The target is an SCP domain-containing protein from a Flavobacteriales bacterium.

Target sequence: MKPILFIFFSLVIGQPALEKENIDQPSHFSEKLSVMQLNHSLLNTIVFKLINAKRQKKGLDTLEYNAALNQVAQNYQNEFELRRFKNTTSVERKINKNLYKRTKKAGFDGGLVLPIIAEFDALDYDGKSEYYIDRSKTDSEFKLYYGKKPRKNELNPYRKPIEPLNYYAFAQKLIKNLESENRKKLYAKSYKWGGTHLQWHYKSLNKRKIPQIKMIFLLGGFATAGMR

Starting binder sequence: GKLSKELAKYGEDKIDAIENAKVLESAKKFYFEAKKKLMEAATEEQKKEAEEMVEKADAFIGAIKDEDYLAIVKSIAEQIVFFMMDVLS

Predicted complex (target, then binder):
């Protein structure tokens, strides 16, 4: 039993009413999502905290962090980094091709796993306004702006940027999406473990590509066989 | 081989057909058909690993009493079908 993992679950269990009170933790979660490099440790903490708070409210077991499941989720995200998928069903089917074999090889002994695949709009974009990308503004970040790209000699070239959400706002969007799109898996009984990885991906919609965060969360466990 | 490709196409077609009006029952039936085919085709070495997977899947399927768990049964069925493809290749 790892002390860090135990402390991690204890913190999640201690906040069962997060949704009701909208608990403010500005020093940890007020930072914006990094376009260059996500804080994966913070994301993992947030994901487990939110999922376990929802499960505990429904009288379900909280999920214990599992390093093997986490590593497999990360490996899938790395393999998919340069790939485009039309929807989450396509990603799930690809994972299911070898999920059992990979998790067993990584050291997860619980047997079958259940993947939750979700994509999140992680920008403050309103979803409808015209926008453009200005690659000349930075070499290393998405630079999306509302409106049309300014003409070369335009007197007022200012355009309002479309920015990433902060971690707190992203967390609220994450759990709302899971409740609406993945409710049955979110509340699946008899699971004891979890592992996850979140990463920036392109979403190809018609002729436009908007960066999104994709989550792969692997639920692990059996009611009768997970201890073998 | 040709057998592995035919089994893969059969499995993918059955997975895609799970969307009919008796969706949960169809998914469970497909799962049990895939289980039977896996146990018939596996070598003795492959049977040991297959038995572990099937026993754990049986525990999950047997605990699911509500039609609302279709997505779980469908995912388990997919994993078993693709495991069969790996075993037979």
């Amino acid at each position: 039993m790892k002390p860090i993992l135990f402390i991690f679950f204890s913190l999640v269990i201690g906040q069962p009413a997060l949704e009701k009170e909208n608990i403010d933790q500005p020093s940890h979660f007020s930072e914006k999502l990094s376009v260059m490099q996500l804080n994966h440790s913070l994301l993992n903490t947030i994901v487990f905290k939110l999922i376990n708070a929802k499960r505990q409210k429904k009288g379900l077991d909280t999920l214990e962090y599992n390093a093997a499941l986490n590593q497999v989720a990360q490996n899938y995200q790395n393999e998919f980094e340069l790939r485009r998928f039309k929807n989450t069903t396509s990603v799930e089917r690809k994972i299911n091709k070898n999920l059992y074999k990979r998790t067993k090889k990584a050291g997860f002994d619980g047997g079958l796993v259940l993947p939750i695949i979700a994509e999140f709009d992680a920008l403050d974009y309103d979803g409808k306004s015209e926008y453009y990308i200005d690659r000349s503004k930075t070499d290393s970040e998405f630079k999306l702006y509302y409106g049309k790209k300014p003409r070369k000699n335009e007197l007022n070239p200012y355009r309002k940027p479309i920015e990433p959400l902060n971690y707190y706002a992203f967390a609220q969007k994450l759990i709302k999406n899971l409740e609406s799109e993945n409710r049955k898996k979110l509340y699946a009984k008899s699971y004891k473990w979890g592992g996850t990885h979140l990463q920036w991906h392109y979403k190809s919609l018609n002729k436009r590509k908007i960066p999104q965060i994709k989550m792969i969360f692997l639920l692990g466990g059996f009611a009768t066989a997970g201890m073998r | 081989g040709k057998l592995s490709k035919e089994l893969a196409k059969y499995g993918e077609d059955k997975i895609d057909a799970i969307e009919n009006a008796k969706v949960l029952e169809s998914a469970k039936k497909f799962y049990f058909e895939a289980k039977k085919k896996l146990m018939e085709a596996a070598t003795e070495e492959q049977k040991k690993e297959a038995e572990e997977m099937v026993e754990k899947a049986d525990a999950f399927i047997g605990a699911i009493k509500d039609e609302d768990y279709l997505a779980i049964v469908k995912s388990i069925a997919e994993q078993i079908v693709f495991f069969m493809m790996d075993v037979l290749s």

All structures and outcomes here are computed predictions of the binding interface, not measurements.

## Candidate 1

What does I72→A + E78→L + F82→I do in the binder's fourth helix?

Result: The candidate is predicted to bind more weakly, and the starting design remains the parent. In the parent, I72 rests against target L114 and A188, E78 forms a salt bridge with target R93 and a hydrogen bond to N96, and F82 lies across target R93, N96 and K97. The replacements remove bulk and charge, but the candidate cannot be placed reliably, and no single change can be blamed.

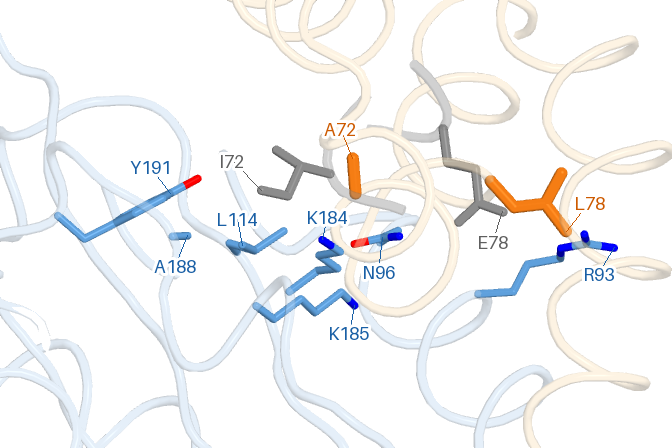
I72→A and E78→L overlaid on the parent's pose near target R93, N96 and L114, with old side chains gray, new ones orange and target residues blue. Here and below, any dashes link polar atoms that lie close in one sampled model; the text follows the consensus of the predictions, so the two can differ.

## Candidate 2

How does the binder respond to I80→M, a more flexible side chain in helix 4?

Result: It is predicted to bind far more tightly and becomes the parent. Neither residue touches the target consistently, so contacts do not explain the gain. Methionine may help the binder's own helices fit together.

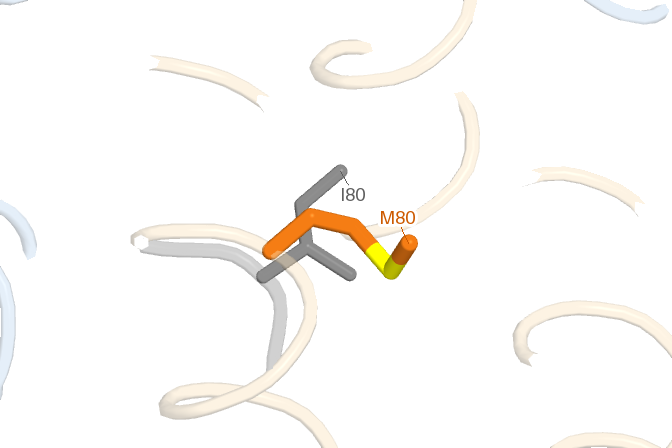
I80→M, with no target residue close enough to draw.

## Candidate 3

What happens when M53→F puts an aromatic ring in the binder's third helix?

Result: This is a much poorer predicted binder. M53 has no lasting target contact to lose, and the candidate's position is uncertain, so the cause is unclear.

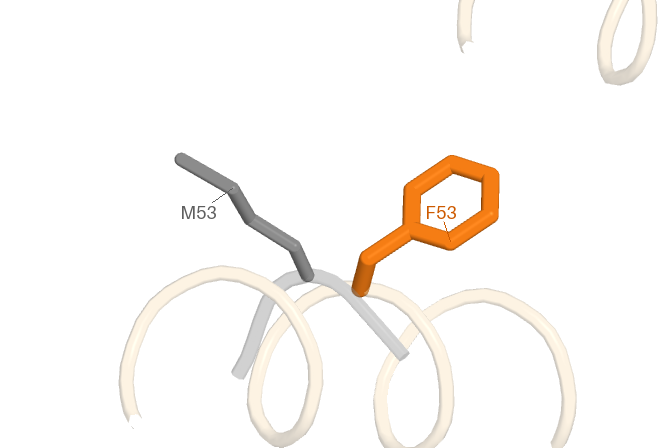
M53→F overlaid on the parent's pose, with no target residue in range.

## Candidate 4

What does a hydroxyl group, added by A63→S, do in helix 3?

Result: Predicted binding is much worse. The parent's A63 nestles against L112 on a target strand. Serine may suit that nonpolar spot less well in this parent, though no dependable model of the complex emerges.

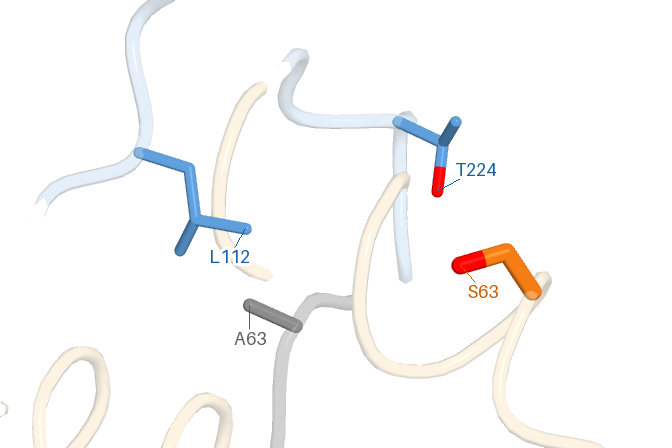
A63→S overlaid on the parent's pose beside target L112 and T224.

## Candidate 5

How does K65→G, in a binder loop, affect the design?

Result: It underperforms badly in silico, with no settled placement. K65 donates a hydrogen bond to the backbone of target G226. Glycine removes the side chain and probably loosens the loop, and either could matter.

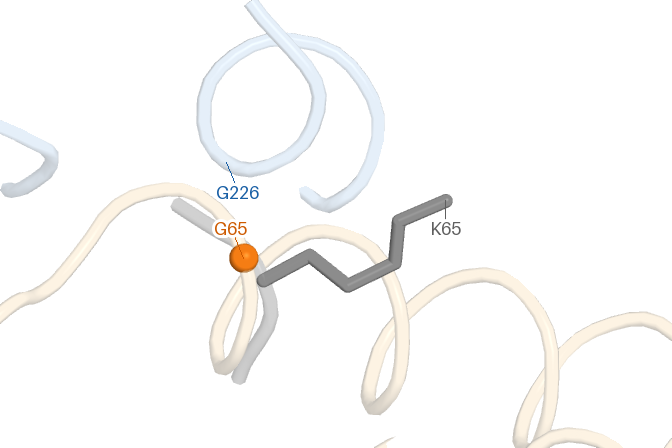
K65→G near target G226.

## Candidate 6

What comes of A63→L + I72→M + Q79→R, across helices 3 and 4?

Result: The set is predicted to impair binding severely. In the parent, A63 touches target L112, I72 meets target L114 and K185, and Q79 hydrogen-bonds to target N96 and the V113 backbone. Longer side chains might crowd these sites, but the binder's placement is unresolved and the effects cannot be separated.

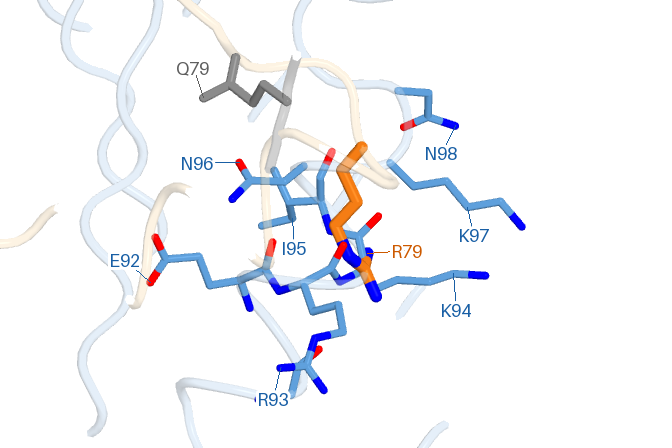
Q79→R overlaid on the parent's pose near target R93, N96 and K97.

## Candidate 7

What follows from E78→D, which shortens an acid in helix 4?

Result: The candidate is predicted to bind far more weakly. Binder E78 reaches target R93 with a salt bridge and N96 with a hydrogen bond. Aspartate keeps the charge but has less reach and favors helices less, plausible reasons why no convincing complex appears.

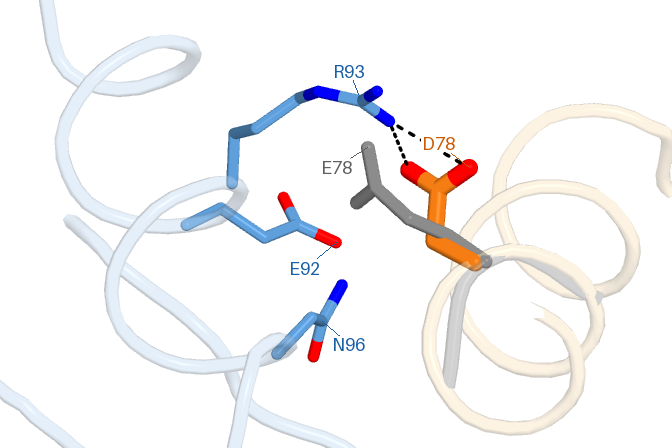
E78→D beside target E92, R93 and N96.

## Candidate 8

How does the binder fare with S75→F in helix 4?

Result: Predicted binding falls sharply, and the binder's position becomes uncertain. Its small S75 hydrogen-bonds to target E92 and N96. A phenyl ring cannot make those side-chain bonds and probably needs more room than the site offers.

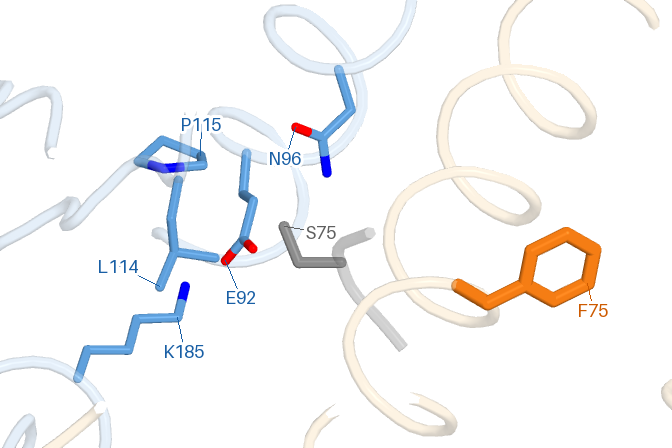
S75→F overlaid on the parent's pose near target E92, N96 and L114.

## Candidate 9

What is the effect of D86→N, an acid-to-amide replacement late in helix 4?

Result: It makes a far poorer predicted binder. Binder D86 forms a salt bridge with target K101. Asparagine has nearly the same shape, which points to the lost charge, although the candidate yields no reliable structure to confirm this.

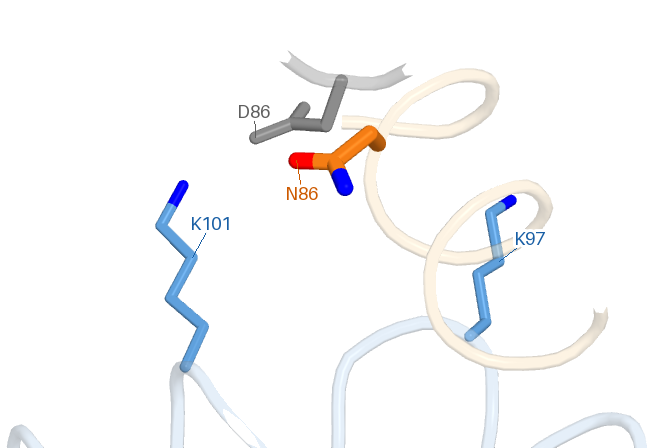
D86→N overlaid on the parent's pose near target K97 and K101.

## Candidate 10

What happens when M53→F + K56→Y + A63→S arrive together in helix 3?

Result: The combination is predicted to bind much better and becomes the parent. Binder F53 now lies against target Y100 and L112. Where K56 touched target Y100, Y56 meets target G111, L112 and F222, while S63 gives up alanine's contact with L112. The rings plausibly suit this largely nonpolar patch.

The binder also shifts. Its I15 and E19 reach target R93 and its D68 reaches target K184, while its Y31 and F32 leave target M227 and its D58 loses a backbone hydrogen bond to target G226. M53→F and A63→S each underperform alone, so context matters. K56→Y is never tested alone, and the credit belongs to the set.

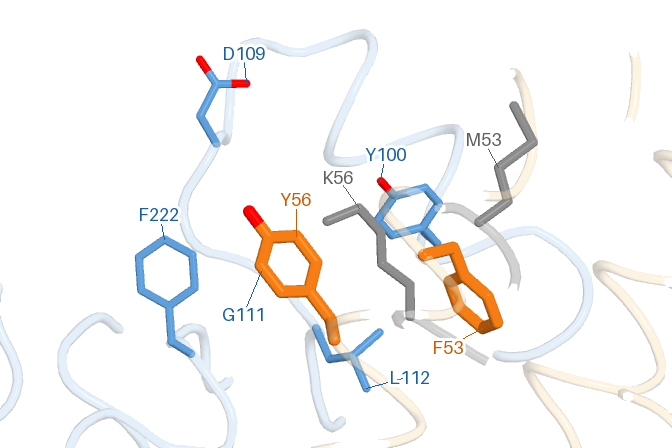
K56→Y and M53→F near target Y100, G111, L112 and F222, with the old binder overlaid on the new pose.

## Candidate 11

What does the charge reversal E12→R do in the binder's first helix?

Result: Predicted binding is essentially unchanged, and the parent is kept. E12 only grazes target R93, and R12 makes no persistent contact, so this position seems peripheral. Binder I72 also slips off target K184 at no evident cost.

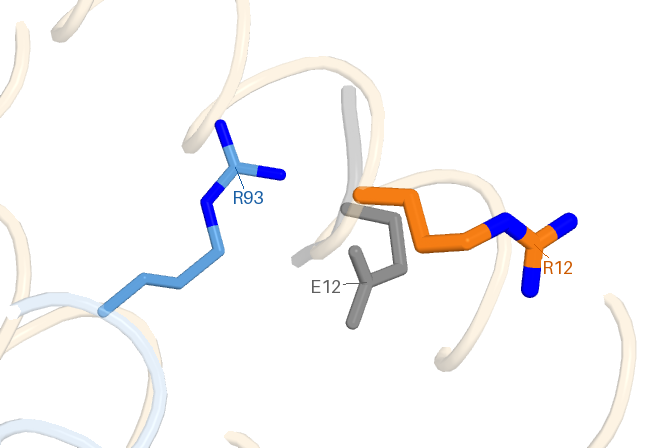
E12→R near target R93.

## Candidate 12

How does F53→I, trading a ring for a branched chain in helix 3, turn out?

Result: The candidate is predicted to bind far worse. Like F53, I53 touches target Y100 and L112, but binder I15 loses target R93 and binder Y56 loses target G111. In this parent, the larger, flat ring may seat the binder so that other contacts can form.

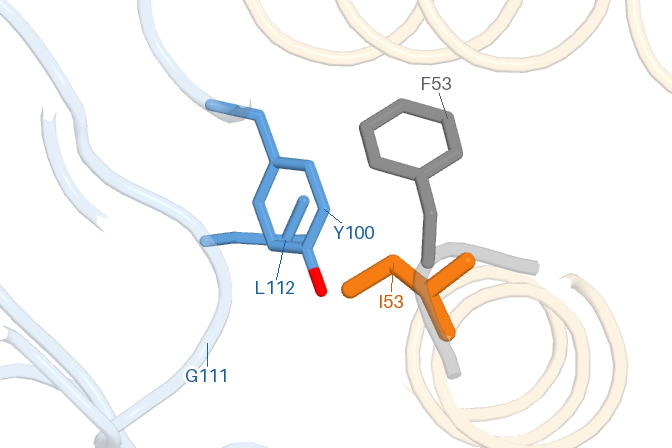
F53→I beside target Y100, G111 and L112.

## Candidate 13

What does E78→Y + F83→L + D86→N do along helix 4?

Result: It greatly underperforms in silico and cannot be positioned with confidence. The parent's E78 hydrogen-bonds to target N96, its F83 leans on target Y100, and its D86 pairs with target K101. Losing the acids may hurt on this lysine- and arginine-rich helix, but the replacements are not separated here.

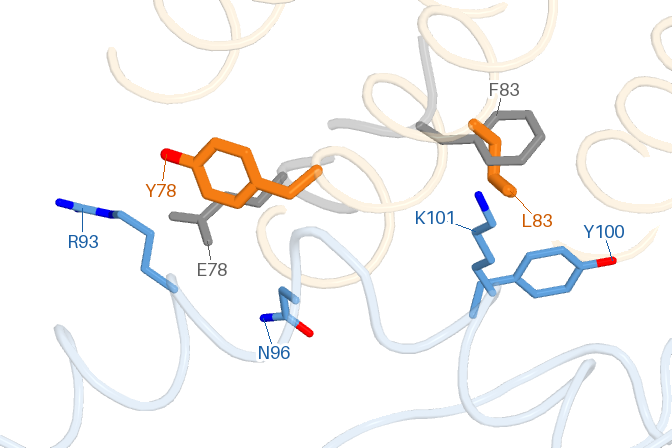
E78→Y and F83→L near target R93, N96, Y100 and K101.

## Candidate 14

What follows when E49→D shortens an acid in helix 3?

Result: The candidate is predicted to bind about as well as the parent, which stays. E49 forms a salt bridge with target K101, and D49 does not hold it. That bridge appears dispensable, perhaps because binder D86 pairs with the same lysine.

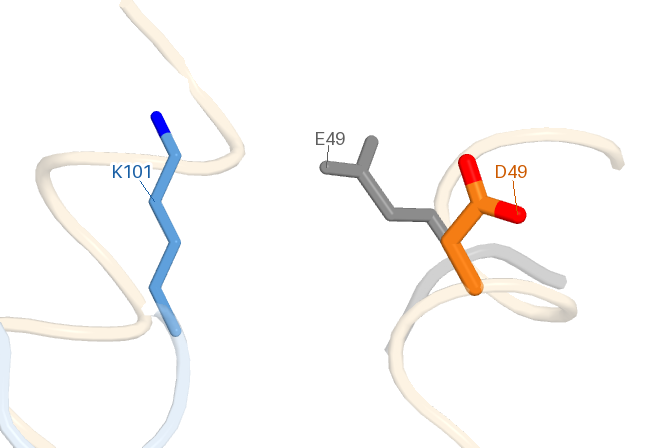
E49→D near target K101.

## Candidate 15

How does D86→W, a large aromatic replacement in helix 4, change things?

Result: It is predicted to impair binding heavily. Tryptophan still lies against target K101 but cannot form aspartate's salt bridge. Together with D86→N, this suggests that the position needs negative charge as well as contact.

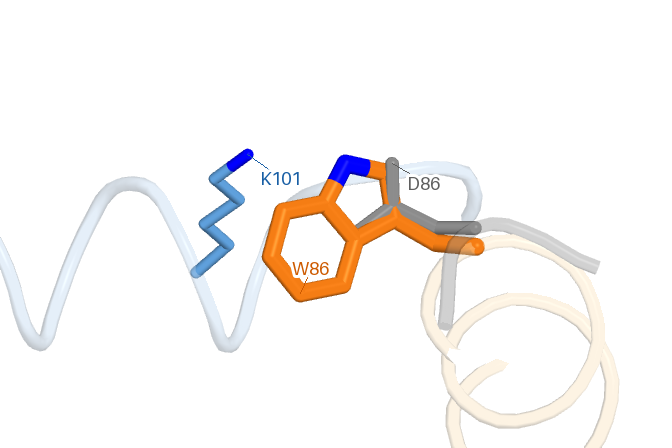
D86→W beside target K101.

## Candidate 16

What comes of E49→T + Q79→F + D86→A in helices 3 and 4?

Result: Predicted binding is far weaker, with no trustworthy arrangement of the complex. The binder loses the acids at 49 and 86 that pair with target K101, and the Q79 amide that bonds to target N96 and V113. Each loss could contribute.

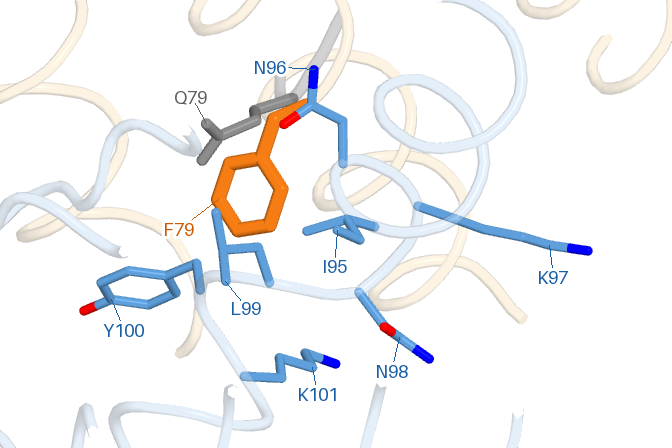
Q79→F overlaid on the parent's pose near target N96, L99 and Y100.

## Candidate 17

What does E52→Y do in helix 3?

Result: The candidate is a much poorer predicted binder. E52 hydrogen-bonds to target Y100 and forms a salt bridge with target K104, whereas Y52 holds no regular contact. The binder moves: its E78 gains a salt bridge with target R93, but its I15 and E19 lose R93 and its F53 leaves target Y100. E52 therefore seems to anchor helix 3.

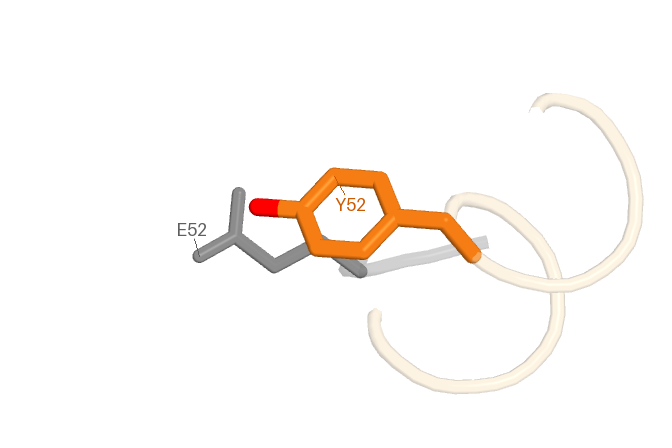
E52→Y with the old binder overlaid on the new pose and no target residue in range.

## Candidate 18

What happens when F32→E swaps a ring for an acid in the binder's second helix?

Result: The replacement is predicted to improve binding and is carried forward. Neither residue stays in touch with the target, so the effect appears indirect. Binder F60 gains target G221 and binder I64 gains target M227, while binder I72 loses target K184 and binder F83 loses target Y100. Added negative charge may suit this basic surface, but the contacts do not establish a cause.

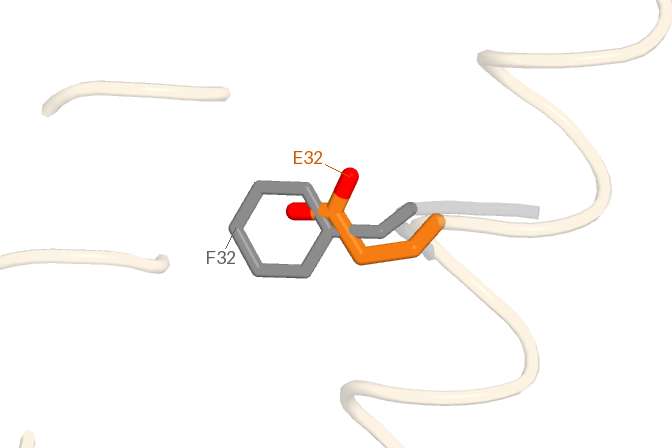
F32→E, with no target residue close enough to draw.

## What the target favors

The best design is candidate 18, carrying F32→E + M53→F + K56→Y + A63→S + I80→M. It is predicted to bind far more tightly than the starting design, with a confidently modelled interface.

Final binder sequence: GKLSKELAKYGEDKIDAIENAKVLESAKKFYEEAKKKLMEAATEEQKKEAEEFVEYADAFIGSIKDEDYLAIVKSIAEQMVFFMMDVLS

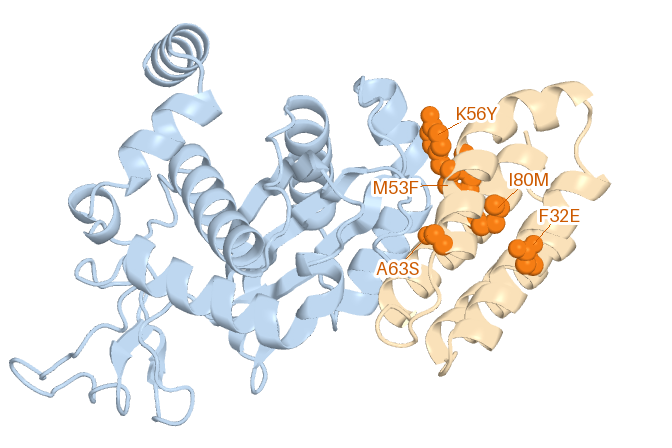
The final complex, with the target pale blue, the binder pale orange and side chains that differ from the start as orange spheres.

Along the target helix running from E92 to K104, the predictions favor well-placed acids and hydrogen-bonding groups. Binder E52 pairs with target K104 and binder D86 with target K101, while binder S75, E78 and Q79 converge on target N96. Position 75 appears to need a small polar side chain, and 78 the length of glutamate. Binder D16 and E19 pair with target R93, and binder D68 with target K184, though none is tested directly.

Around target Y100, L112 and F222, the predictions favor aromatic side chains, supplied by binder F53, Y56 and F60. Binder I72 and I76 add nonpolar cover over target L114 and L112, and binder F82 lies across target R93, N96 and K97. Away from direct contact, methionine at binder position 80 and glutamate at 32 are favored.

The predictions argue against neutralizing binder positions 52 or 86, shortening 78, adding bulk at 75, placing glycine at 65, or trading the final design's ring at 53 for isoleucine. Binder positions 12 and 49 tolerate the replacements tried, and those at 53 and 63 are best judged together with their neighbors.